The target is a CpXC domain-containing protein from an Armatimonadota bacterium: MSIEREYTLTCSCGRMFHADLYDSVNVTAEPELRASILARNLNVVECPRCHRQAYVDKPFLYHDMERELLLYIYPAACAPQEAGLRAEISRCVRRIPHQAALQRKKIDVVFGMDRLVALLSAQDAGTPRAERN

The starting binder is an antibody Fv, with each chain numbered sequentially: VH: EVQLVESGGGLVQPGGSLRLSCAASGFTFDFYISHWVRQAPGKGLEWVASINFDTSGKSYADSVKGRFTISADTSKNTAYLQMNSLRAEDTAVYYCARTDGYEAGGFLVRSNPFDYWGQGTLVTVSS VL: DIQMTQSPSSLSASVGDRVTITCRASQSISSSLAWYQQKPGKAPKLLIYSASSLQSGVPSRFSGSRSGTDFTLTISSLQPEDFATYYCQQAYYPEATFGQGTKVEIK

Computed backbone of the complex, before any changes:
């Protein structure tokens, strides 16, 4: 299932508040979260004082069990650290003893919500409308 | 795997100075908040100072304001604690700790707990 | 500054006992409270975050709860490895504040 965690936010207006943000999203178990990503509503916060809105560009895991896709989403600014991030992912993956299901998964790294939305939009463009039902 | 390694502890006379370092490894990006927490022998945990690597925002405990300065070198993923005018009550094991922090369009975002801790470095202030 | 009042300061218990430690915040901190375990000569280890969320790898005998500004850590059946000192910590304000600690000793 998907995993949320409580985060502390400090707005530039000075207001401190809390929000539950996703650390992991399973779009097979919770299909509405995929729609939220495409609508750019996932992990978006609003200051309760000044009403500023922003996407929180933090790490999270995107899991699509039907497409056998596991995406590590990182902040866009982390793109220069890609090699180190992929090495860490590879170390974690090598420790898993049941390799058959993992061998079928496409594991990749995505930097920022813009790139994730583009990837998901490309998936939909390749799927005829009748098949989406 | 995140590892935090403190260094720079030692024996110093009252009124002296020391500089502690906290080097992080196992990370490949610079978005976090670094903390110093101390523990006097046989006593509890006392937060000392924090620095946000994104904004360079700093905070200090009242017991150290004006004497201690926290700083960071983002290119080395290292935080520093400059301790001046040291007193006997500053004798403690000094731990560095880390909270993931992210900038987001006018917000500073952090997790609630100190996610990672070093093993500590001992500072002894004695004549 | 926010004060975190932890009680008791120490307790003695036997293996298999249910242990309860409390922490009170001097003002609202929402659910932004963490619990740490510390063994002698070691750095603290995070057990519970967000008042009731169990950190990965922590045994299910540990649990946390909140009632207003009162927070509770419970060990449902004390094990030999649980004899340690426990600290609460508020994470709502930048000036992180710890409770005084609770030493759990073998009876």
């Amino acid at each position: 299932m998907s995993i949320e965690r409580e985060y502390t936010l400090t707005c530039s207006c000075g207001r401190m508040f809390h929000a539950d943000l996703y650390d992991s999203v399973n779009v097979t178990a919770e299909p509405e979260l995929r729609a939220s990503i495409l609508a750019r509503n996932l992990n978006v916060v609003e200051c309760p004082r000044c009403h500023r809105q922003a996407y929180v560009d933090k790490p999270f895991l995107y899991h699509d069990m039907e497409r056998e896709l596991l995406l590590y989403i990182y902040p866009a600014a982390c793109a220069p650290q890609e090699a180190g991030l992929r090495a860490e992912i590879s170390r974690c993956v090598r420790r898993i003893p049941h390799q058959a299901a993992l061998q079928r998964k496409k594991i990749d790294v995505v930097f920022g919500m813009d790139r994730l939305v583009a990837l998901l939009s490309a998936q939909d463009a390749g799927t005829p409308r009748a098949e989406r039902n | 795997e995140v590892q935090l390694v403190e260094s720079g502890g030692g024996l110093v006379q009252p009124g002296g100075s020391l500089r502690l370092s906290c080097a992080a490894s196992g990370f490949t990006f610079d978005f976090y908040i670094s903390h110093w927490v101390r523990q006097a022998p046989g006593k509890g945990l006392e937060w000392v100072a924090s620095i946000n690597f994104d904004t360079s925002g700093k905070s200090y405990a009242d017991s150290v304001k004006g004497r201690f300065t926290i700083s960071a070198d983002t290119s080395k993923n290292t935080a520093y604690l400059q301790m001046n005018s040291l007193r006997a009550e500053d004798t403690a094991v000094y731990y560095c700790a880390r909270t993931d922090g992210y900038e987001a369009g006018g917000f500073l975002v952090r997790s609630n707990p100190f996610d990672y801790w070093g093993q500590g470095t001992l500072v002894t202030v004695s004549s | 500054d926010i004060q975190m009042t932890q009680s008791p300061s120490s307790l003695s218990a036997s293996v298999g006992d249910r242990v309860t430690i409390t922490c009170r915040a001097s003002q609202s901190i929402s659910s932004s409270l963490a619990w740490y375990q510390q063994k002698p000569g070691k750095a603290p280890k995070l057990l519970i975050y967000s008042a009731s969320s169990l950190q990965s790898g922590v045994p299910s005998r540990f649990s946390g709860s909140r009632s207003g500004t009162d927070f509770t850590l419970t060990i449902s059946s004390l094990q030999p490895e649980d004899f340690a000192t426990y600290y609460c910590q508020q994470a709502y304000y930048p000036e992180a504040t710890f409770g005084q600690g609770t030493k759990v000793e073998i009876k």

The site centers on the target's strands. The heavy CDR-H3 loop pairs its backbone with target T8, T10 and S12, and sets heavy F107 among target L9, C11, F17, V45, C47, R52 and A54. The light chain meets target R5, E6, M16 and H18, while heavy CDR-H1 reaches target C78, Q81 and L85. All structures and changes in binding here come from computation, not experiment. Each step edits the best design so far, called the parent.

Heavy E103 has no steady contact, and light S31 grazes target E6. What do heavy E103Y and light S31K do together? They bring a predicted gain and are carried forward. Light K31 packs on target E6 and forms a salt bridge with target D20, light S32 adds a backbone hydrogen bond to target E6, and heavy Y103 finds no steady partner. A positive charge plausibly suits this acidic patch, though either edit could be responsible.

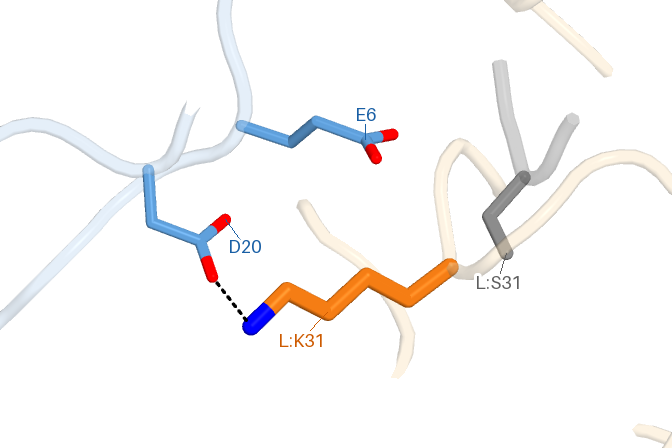
Light S31K beside target E6 and D20, with the old side chain gray, the new one orange and the target's residues blue. Here and below, any dashes link polar atoms that lie close in one sampled model; a bond that most other predictions lack is treated as absent in the text.

Heavy G105 brushes target R52 and A54, and light S50 hydrogen-bonds to the backbone of target E6. How do heavy G105P and light S50G fare? The modelled interface improves, and both edits stay. Heavy P105 also brushes target Y55, heavy Y102 now packs on target Y7, and heavy Y103 pairs backbones with target D57. Light G50 loses contact, and both the new light S32 bond and a salt bridge from heavy D115 to target R5 disappear. CDR-H3 may be settling better, but neither edit is isolated.

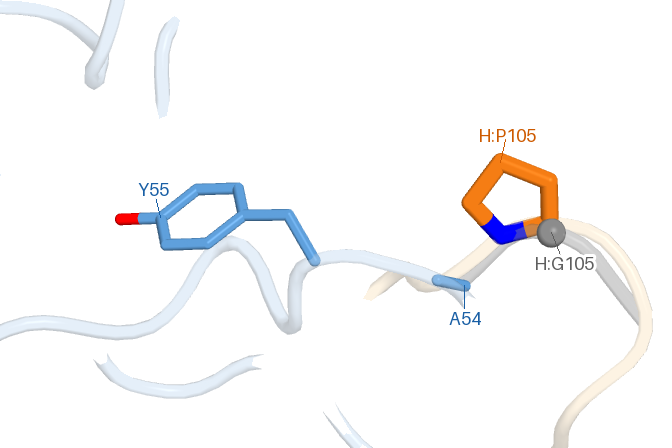
Heavy G105P near target A54 and Y55.

Heavy T28 rests on target L85, and heavy G106 pairs backbones with target S12. What follows from heavy T28N with heavy G106Y? A predicted loss, so the parent stands. Heavy Y106 keeps the backbone bond and packs on target R52, and heavy P105 packs on target A54, but heavy N28 loses contact and light K31 stops packing on target E6. The lost packing, or strain from replacing a flexible glycine, may outweigh the additions.

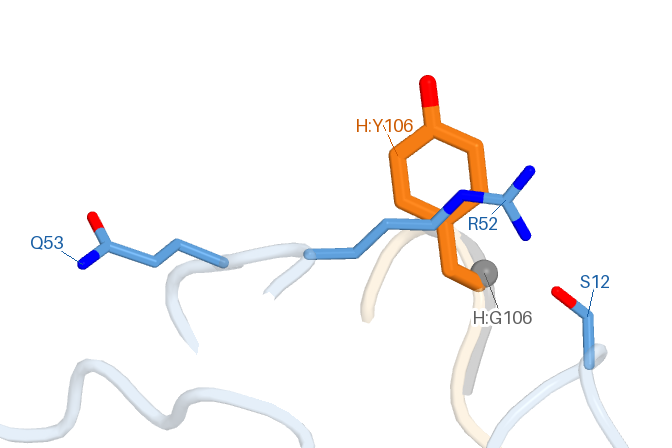
Heavy G106Y with target S12, R52 and Q53.

What about heavy L108E and light P94Y, where the leucine pairs backbones with target T10 and the proline packs on target M16? Predicted binding is about the same, and neither is kept. Heavy E108 preserves the bond, which needs no particular side chain, while light Y94 has no steady contact. The proline's packing appears dispensable.

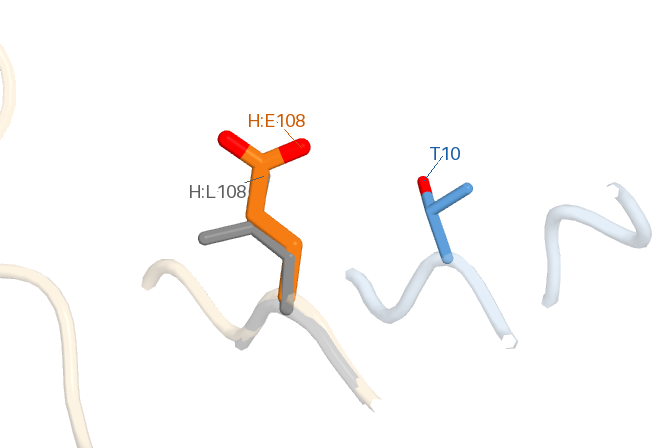
Heavy L108E beside target T10.

Heavy Y102 packs on target Y7, K58 and P59, while light K31 lies against target E6 and bridges to target D20. How does the design respond to heavy Y102N and light K31H? The modelled interface deteriorates sharply, and the pair is dropped. No reliable bound structure emerges, so new contacts cannot be read. Asparagine lacks the ring's broad packing surface and histidine is mostly uncharged, but their effects cannot be separated here.

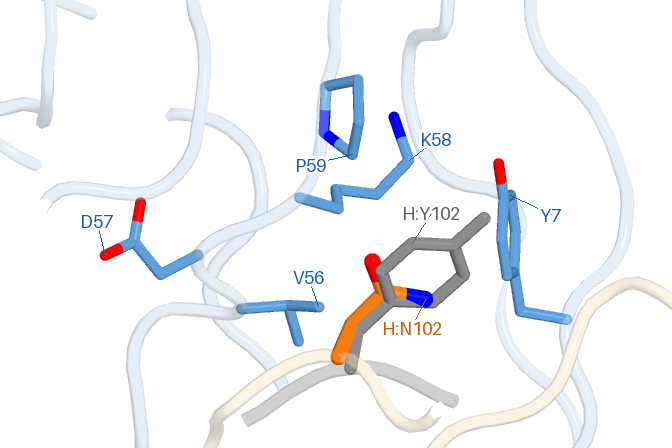
Heavy Y102N with target Y7, V56, D57, K58 and P59.

Heavy L108 bonds through its backbone to target T10, and heavy P113 has no steady contact. What happens when heavy L108E is paired with heavy P113V? The result is a predicted gain, and this becomes the parent. Heavy E108 keeps its bond, heavy V113 grazes target R5, and light Y92 gains a backbone hydrogen bond to target T8. Heavy R110 stops packing on target T8, as does light K31 on target E6. Since heavy L108E brought no gain with its earlier partner, freeing the loop from proline may be what helps, although valine is never tested alone.

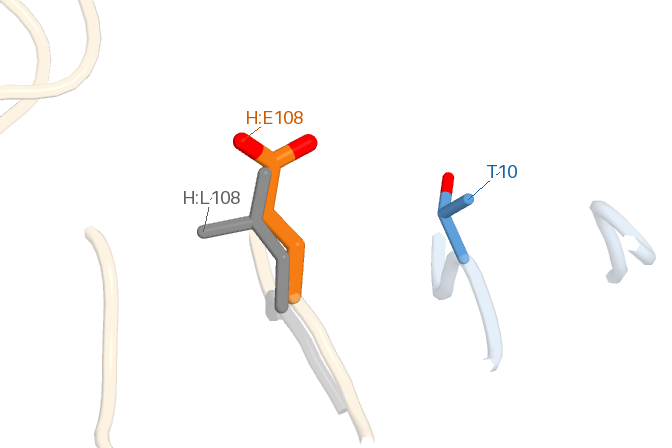
Heavy L108E next to target T10.

Light S30 hydrogen-bonds to target E6, and light Y92 packs on target H18, with backbone bonds to target T8 and H18. Where do light S30H and light Y92Q lead? To a predicted loss, and both are discarded. Light H30 only grazes target E6, and light Q92 keeps its target H18 contacts but loses the bond to target T8. Glutamine may be a poorer partner for histidine than an aromatic ring is, though the other edit could contribute.

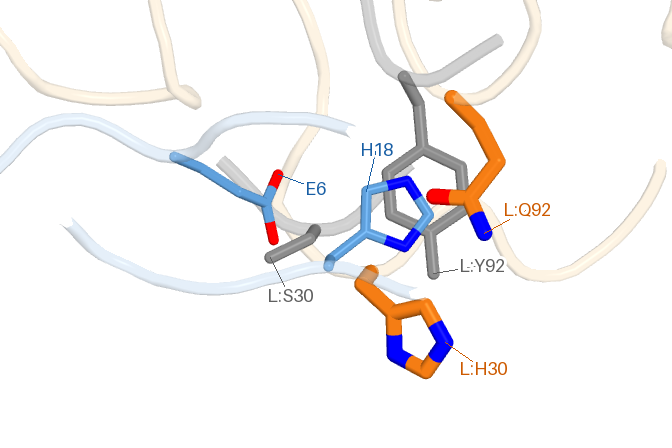
Light Y92Q and S30H with target E6 and H18.

Heavy P105 skims target R52, A54 and Y55, and light S30 bonds to target E6. What comes of heavy P105A and light S30A? The modelled interface holds level, and the parent remains. Heavy A105 still skims target R52 and A54, and light A30 loses contact. Light Y92's bond to target T8 and light P94's packing on target M16 also go. Neither these contacts nor the ring of heavy P105 seems essential.

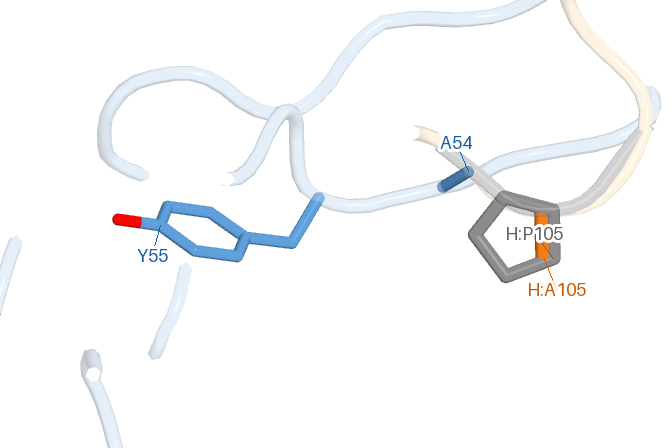
Heavy P105A near target A54 and Y55.

Heavy F29 packs on target C78, and light Y49 on target R5. What is the effect of heavy F29T with light Y49F? Little changes in predicted binding, so neither is adopted. Heavy T29 barely reaches target C78, light F49 still packs on target R5, and light P94 leaves target M16. The helix contact looks peripheral, and the tyrosine's hydroxyl unnecessary.

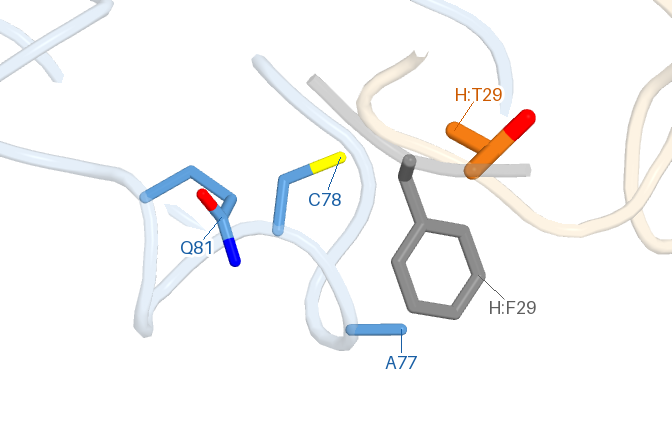
Heavy F29T with target A77, C78 and Q81.

Light Y92 engages target T8 and H18, and light Y93 packs on target M16. How do light Y92E and light Y93D turn out? The modelled interface deteriorates, and the parent is retained. Light E92 adds a hydrogen bond to target H18 but loses the one to target T8, light D93 loses contact, and light S30 releases target E6. Acids probably replace aromatic packing poorly, especially near the negative target E6.

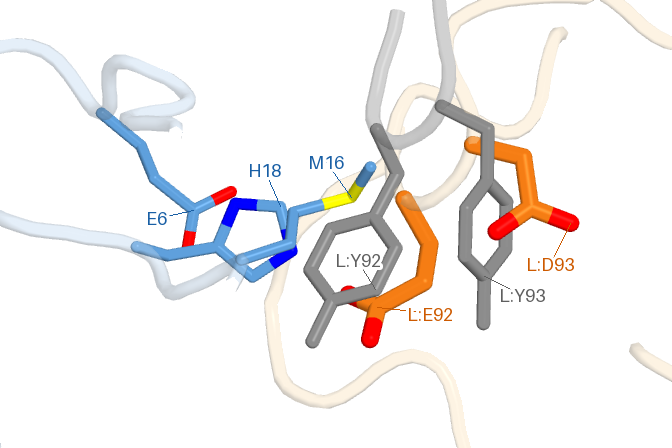
Light Y92E and Y93D with target E6, M16 and H18.

Heavy S111 packs on target Y7, and light A91 grazes target T8. What do heavy S111N and light A91S change? Predicted binding hardly moves, and they are set aside. Heavy N111 packs on target R5 as well as Y7, while light S91 still grazes target T8. Modest polar substitutions seem to fit here without adding much.

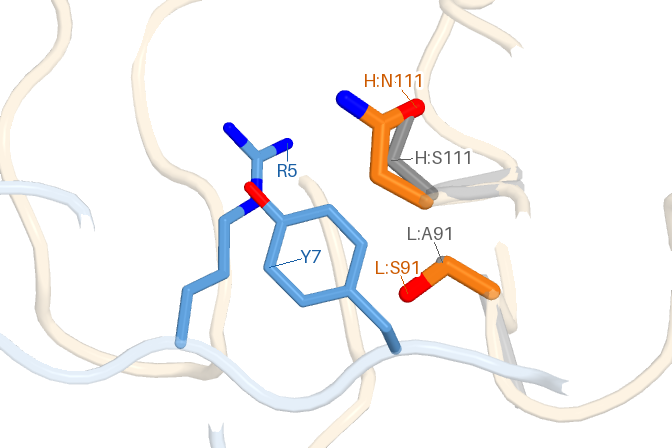
Heavy S111N and light A91S with target R5 and Y7.

Heavy F107 fills the pocket around target L9, C11 and F17, and light S32 hydrogen-bonds to target E6. What if they become heavy F107Y and light S32Y? There is no clear predicted gain or loss, and the parent stays. Heavy Y107 keeps the packing and hydrogen-bonds to the backbones of target C47 and R52, while light Y32 packs on target E6 and H18. However, light S30 loses target E6, light Y92 its bond to target T8, and light P94 target M16. These changes may offset one another.

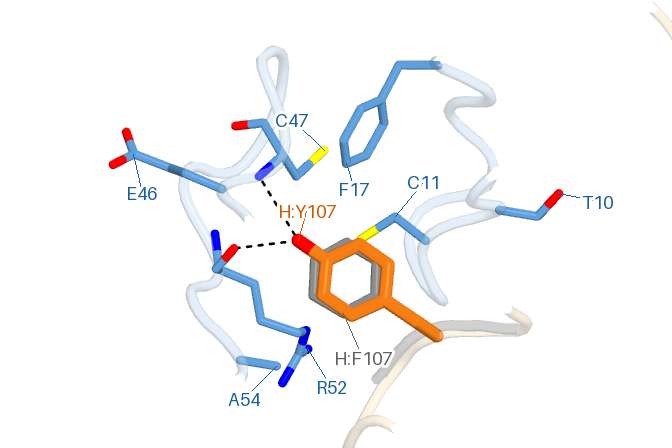
Heavy F107Y among target T10, C11, F17, E46, C47, R52 and A54.

Light K31 forms a salt bridge with target D20, and light Y49 lies against target R5. How do light K31G and light Y49W compare? The modelled interface is about as good, and neither is carried forward. Light W49 still packs on target R5, but light G31 has no steady contact and light S30 releases target E6. Unless tryptophan compensates, the salt bridge is dispensable, which casts suspicion on heavy Y102N for the earlier large predicted loss.

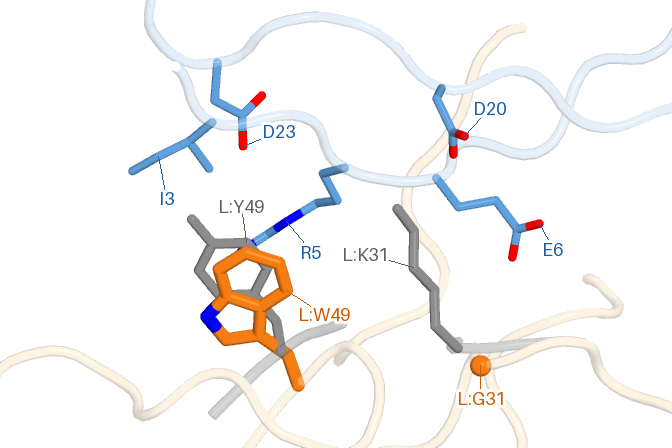
Light Y49W and K31G with target I3, R5, E6, D20 and D23.

Heavy Y102 packs on target Y7, K58 and P59, and light P94 on target M16. What results from heavy Y102W with light P94D? Predicted binding stays level, leaving the parent in place. Heavy W102 keeps the same partners, and light D94 brushes target T8 and T10. Light K31 regains packing on target E6, while heavy F107 loses target L9. Set against asparagine, tryptophan suggests that a large ring is what matters at heavy 102.

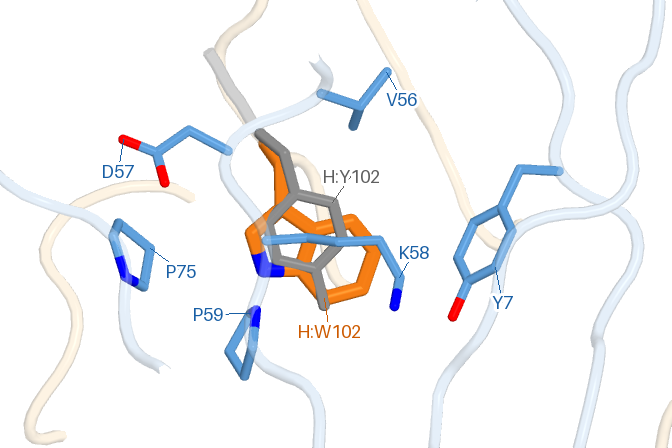
Heavy Y102W with target Y7, V56, D57, K58, P59 and P75.

Heavy F29 rests on target C78, and heavy Y103 pairs backbones with target D57. What do heavy F29R and heavy Y103G bring? The modelled interface is essentially unchanged in quality, so they are not kept. Heavy R29 loses contact, heavy G103 only grazes target V56 and D57, and heavy F107 again loses target L9. Neither replaced ring appears to be an anchor.

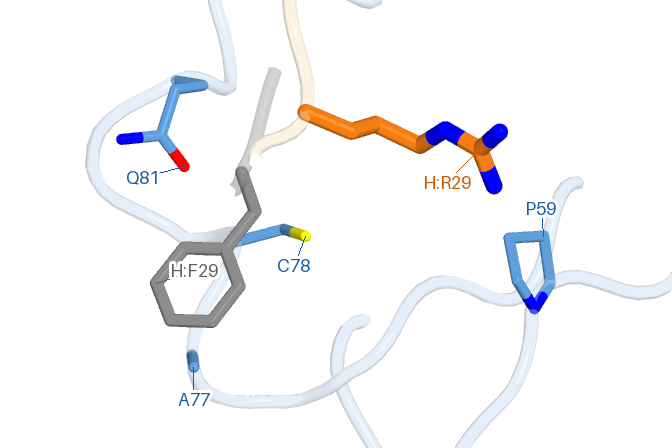
Heavy F29R with target P59, A77, C78 and Q81.

Heavy F29 touches target C78, and heavy V109 packs on target Y7, L9 and V56. What happens with heavy F29Y and heavy V109R? A large predicted loss follows, with no trustworthy bound structure, and both are dropped. Heavy 29 tolerates threonine and arginine in other pairings, so the likelier cause is heavy V109R, which would force a long, charged side chain into a hydrophobic patch.

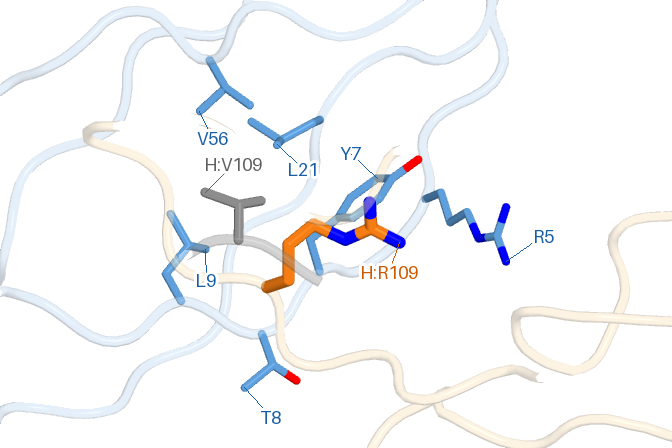
Heavy V109R laid onto the parent's pose, with target R5, Y7, T8, L9, L21 and V56.

The best design carries heavy E103Y, G105P, L108E and P113V with light S31K and S50G. It shows a large predicted gain over the start and a confidently modelled interface: VH: EVQLVESGGGLVQPGGSLRLSCAASGFTFDFYISHWVRQAPGKGLEWVASINFDTSGKSYADSVKGRFTISADTSKNTAYLQMNSLRAEDTAVYYCARTDGYYAPGFEVRSNVFDYWGQGTLVTVSS VL: DIQMTQSPSSLSASVGDRVTITCRASQSISKSLAWYQQKPGKAPKLLIYGASSLQSGVPSRFSGSRSGTDFTLTISSLQPEDFATYYCQQAYYPEATFGQGTKVEIK

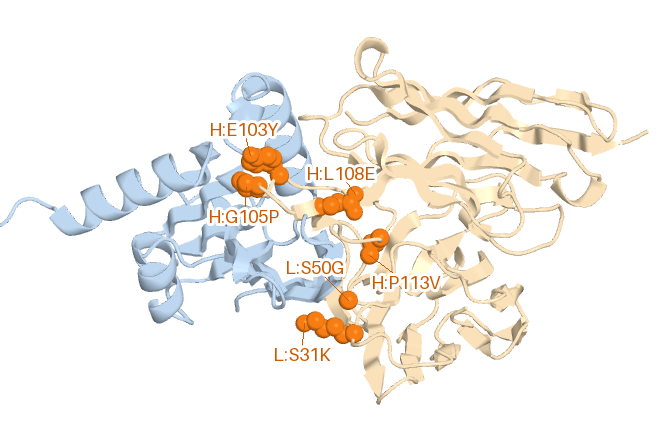
The final complex, with the target pale blue, the binder pale orange and side chains that differ from the start as orange spheres.

The predictions favor a CDR-H3 that pairs its backbone with the target through heavy 106, 108 and 110, anchored by a large aromatic at heavy 102, phenylalanine or tyrosine at heavy 107, and a compact hydrophobic residue at heavy 109. On the light chain, they favor aromatics at 49 against target R5, at 92 against target H18 and probably at 93 against target M16. Lysine at light 31 suits the acidic patch but appears optional, and valine at heavy 113 with glutamate at heavy 108 is worth keeping. Heavy 29, 103 and 105 and light 94 look permissive.

Because the edits come in pairs, the warnings are inferences. The predictions argue against charge at heavy 109, a small polar residue at heavy 102, polar or acidic replacements for the light 92 and 93 rings, and tyrosine at heavy 106 combined with asparagine at heavy 28. Added hydrogen bonds do not reliably bring a predicted gain, so preserving the backbone pairing and hydrophobic packing comes first.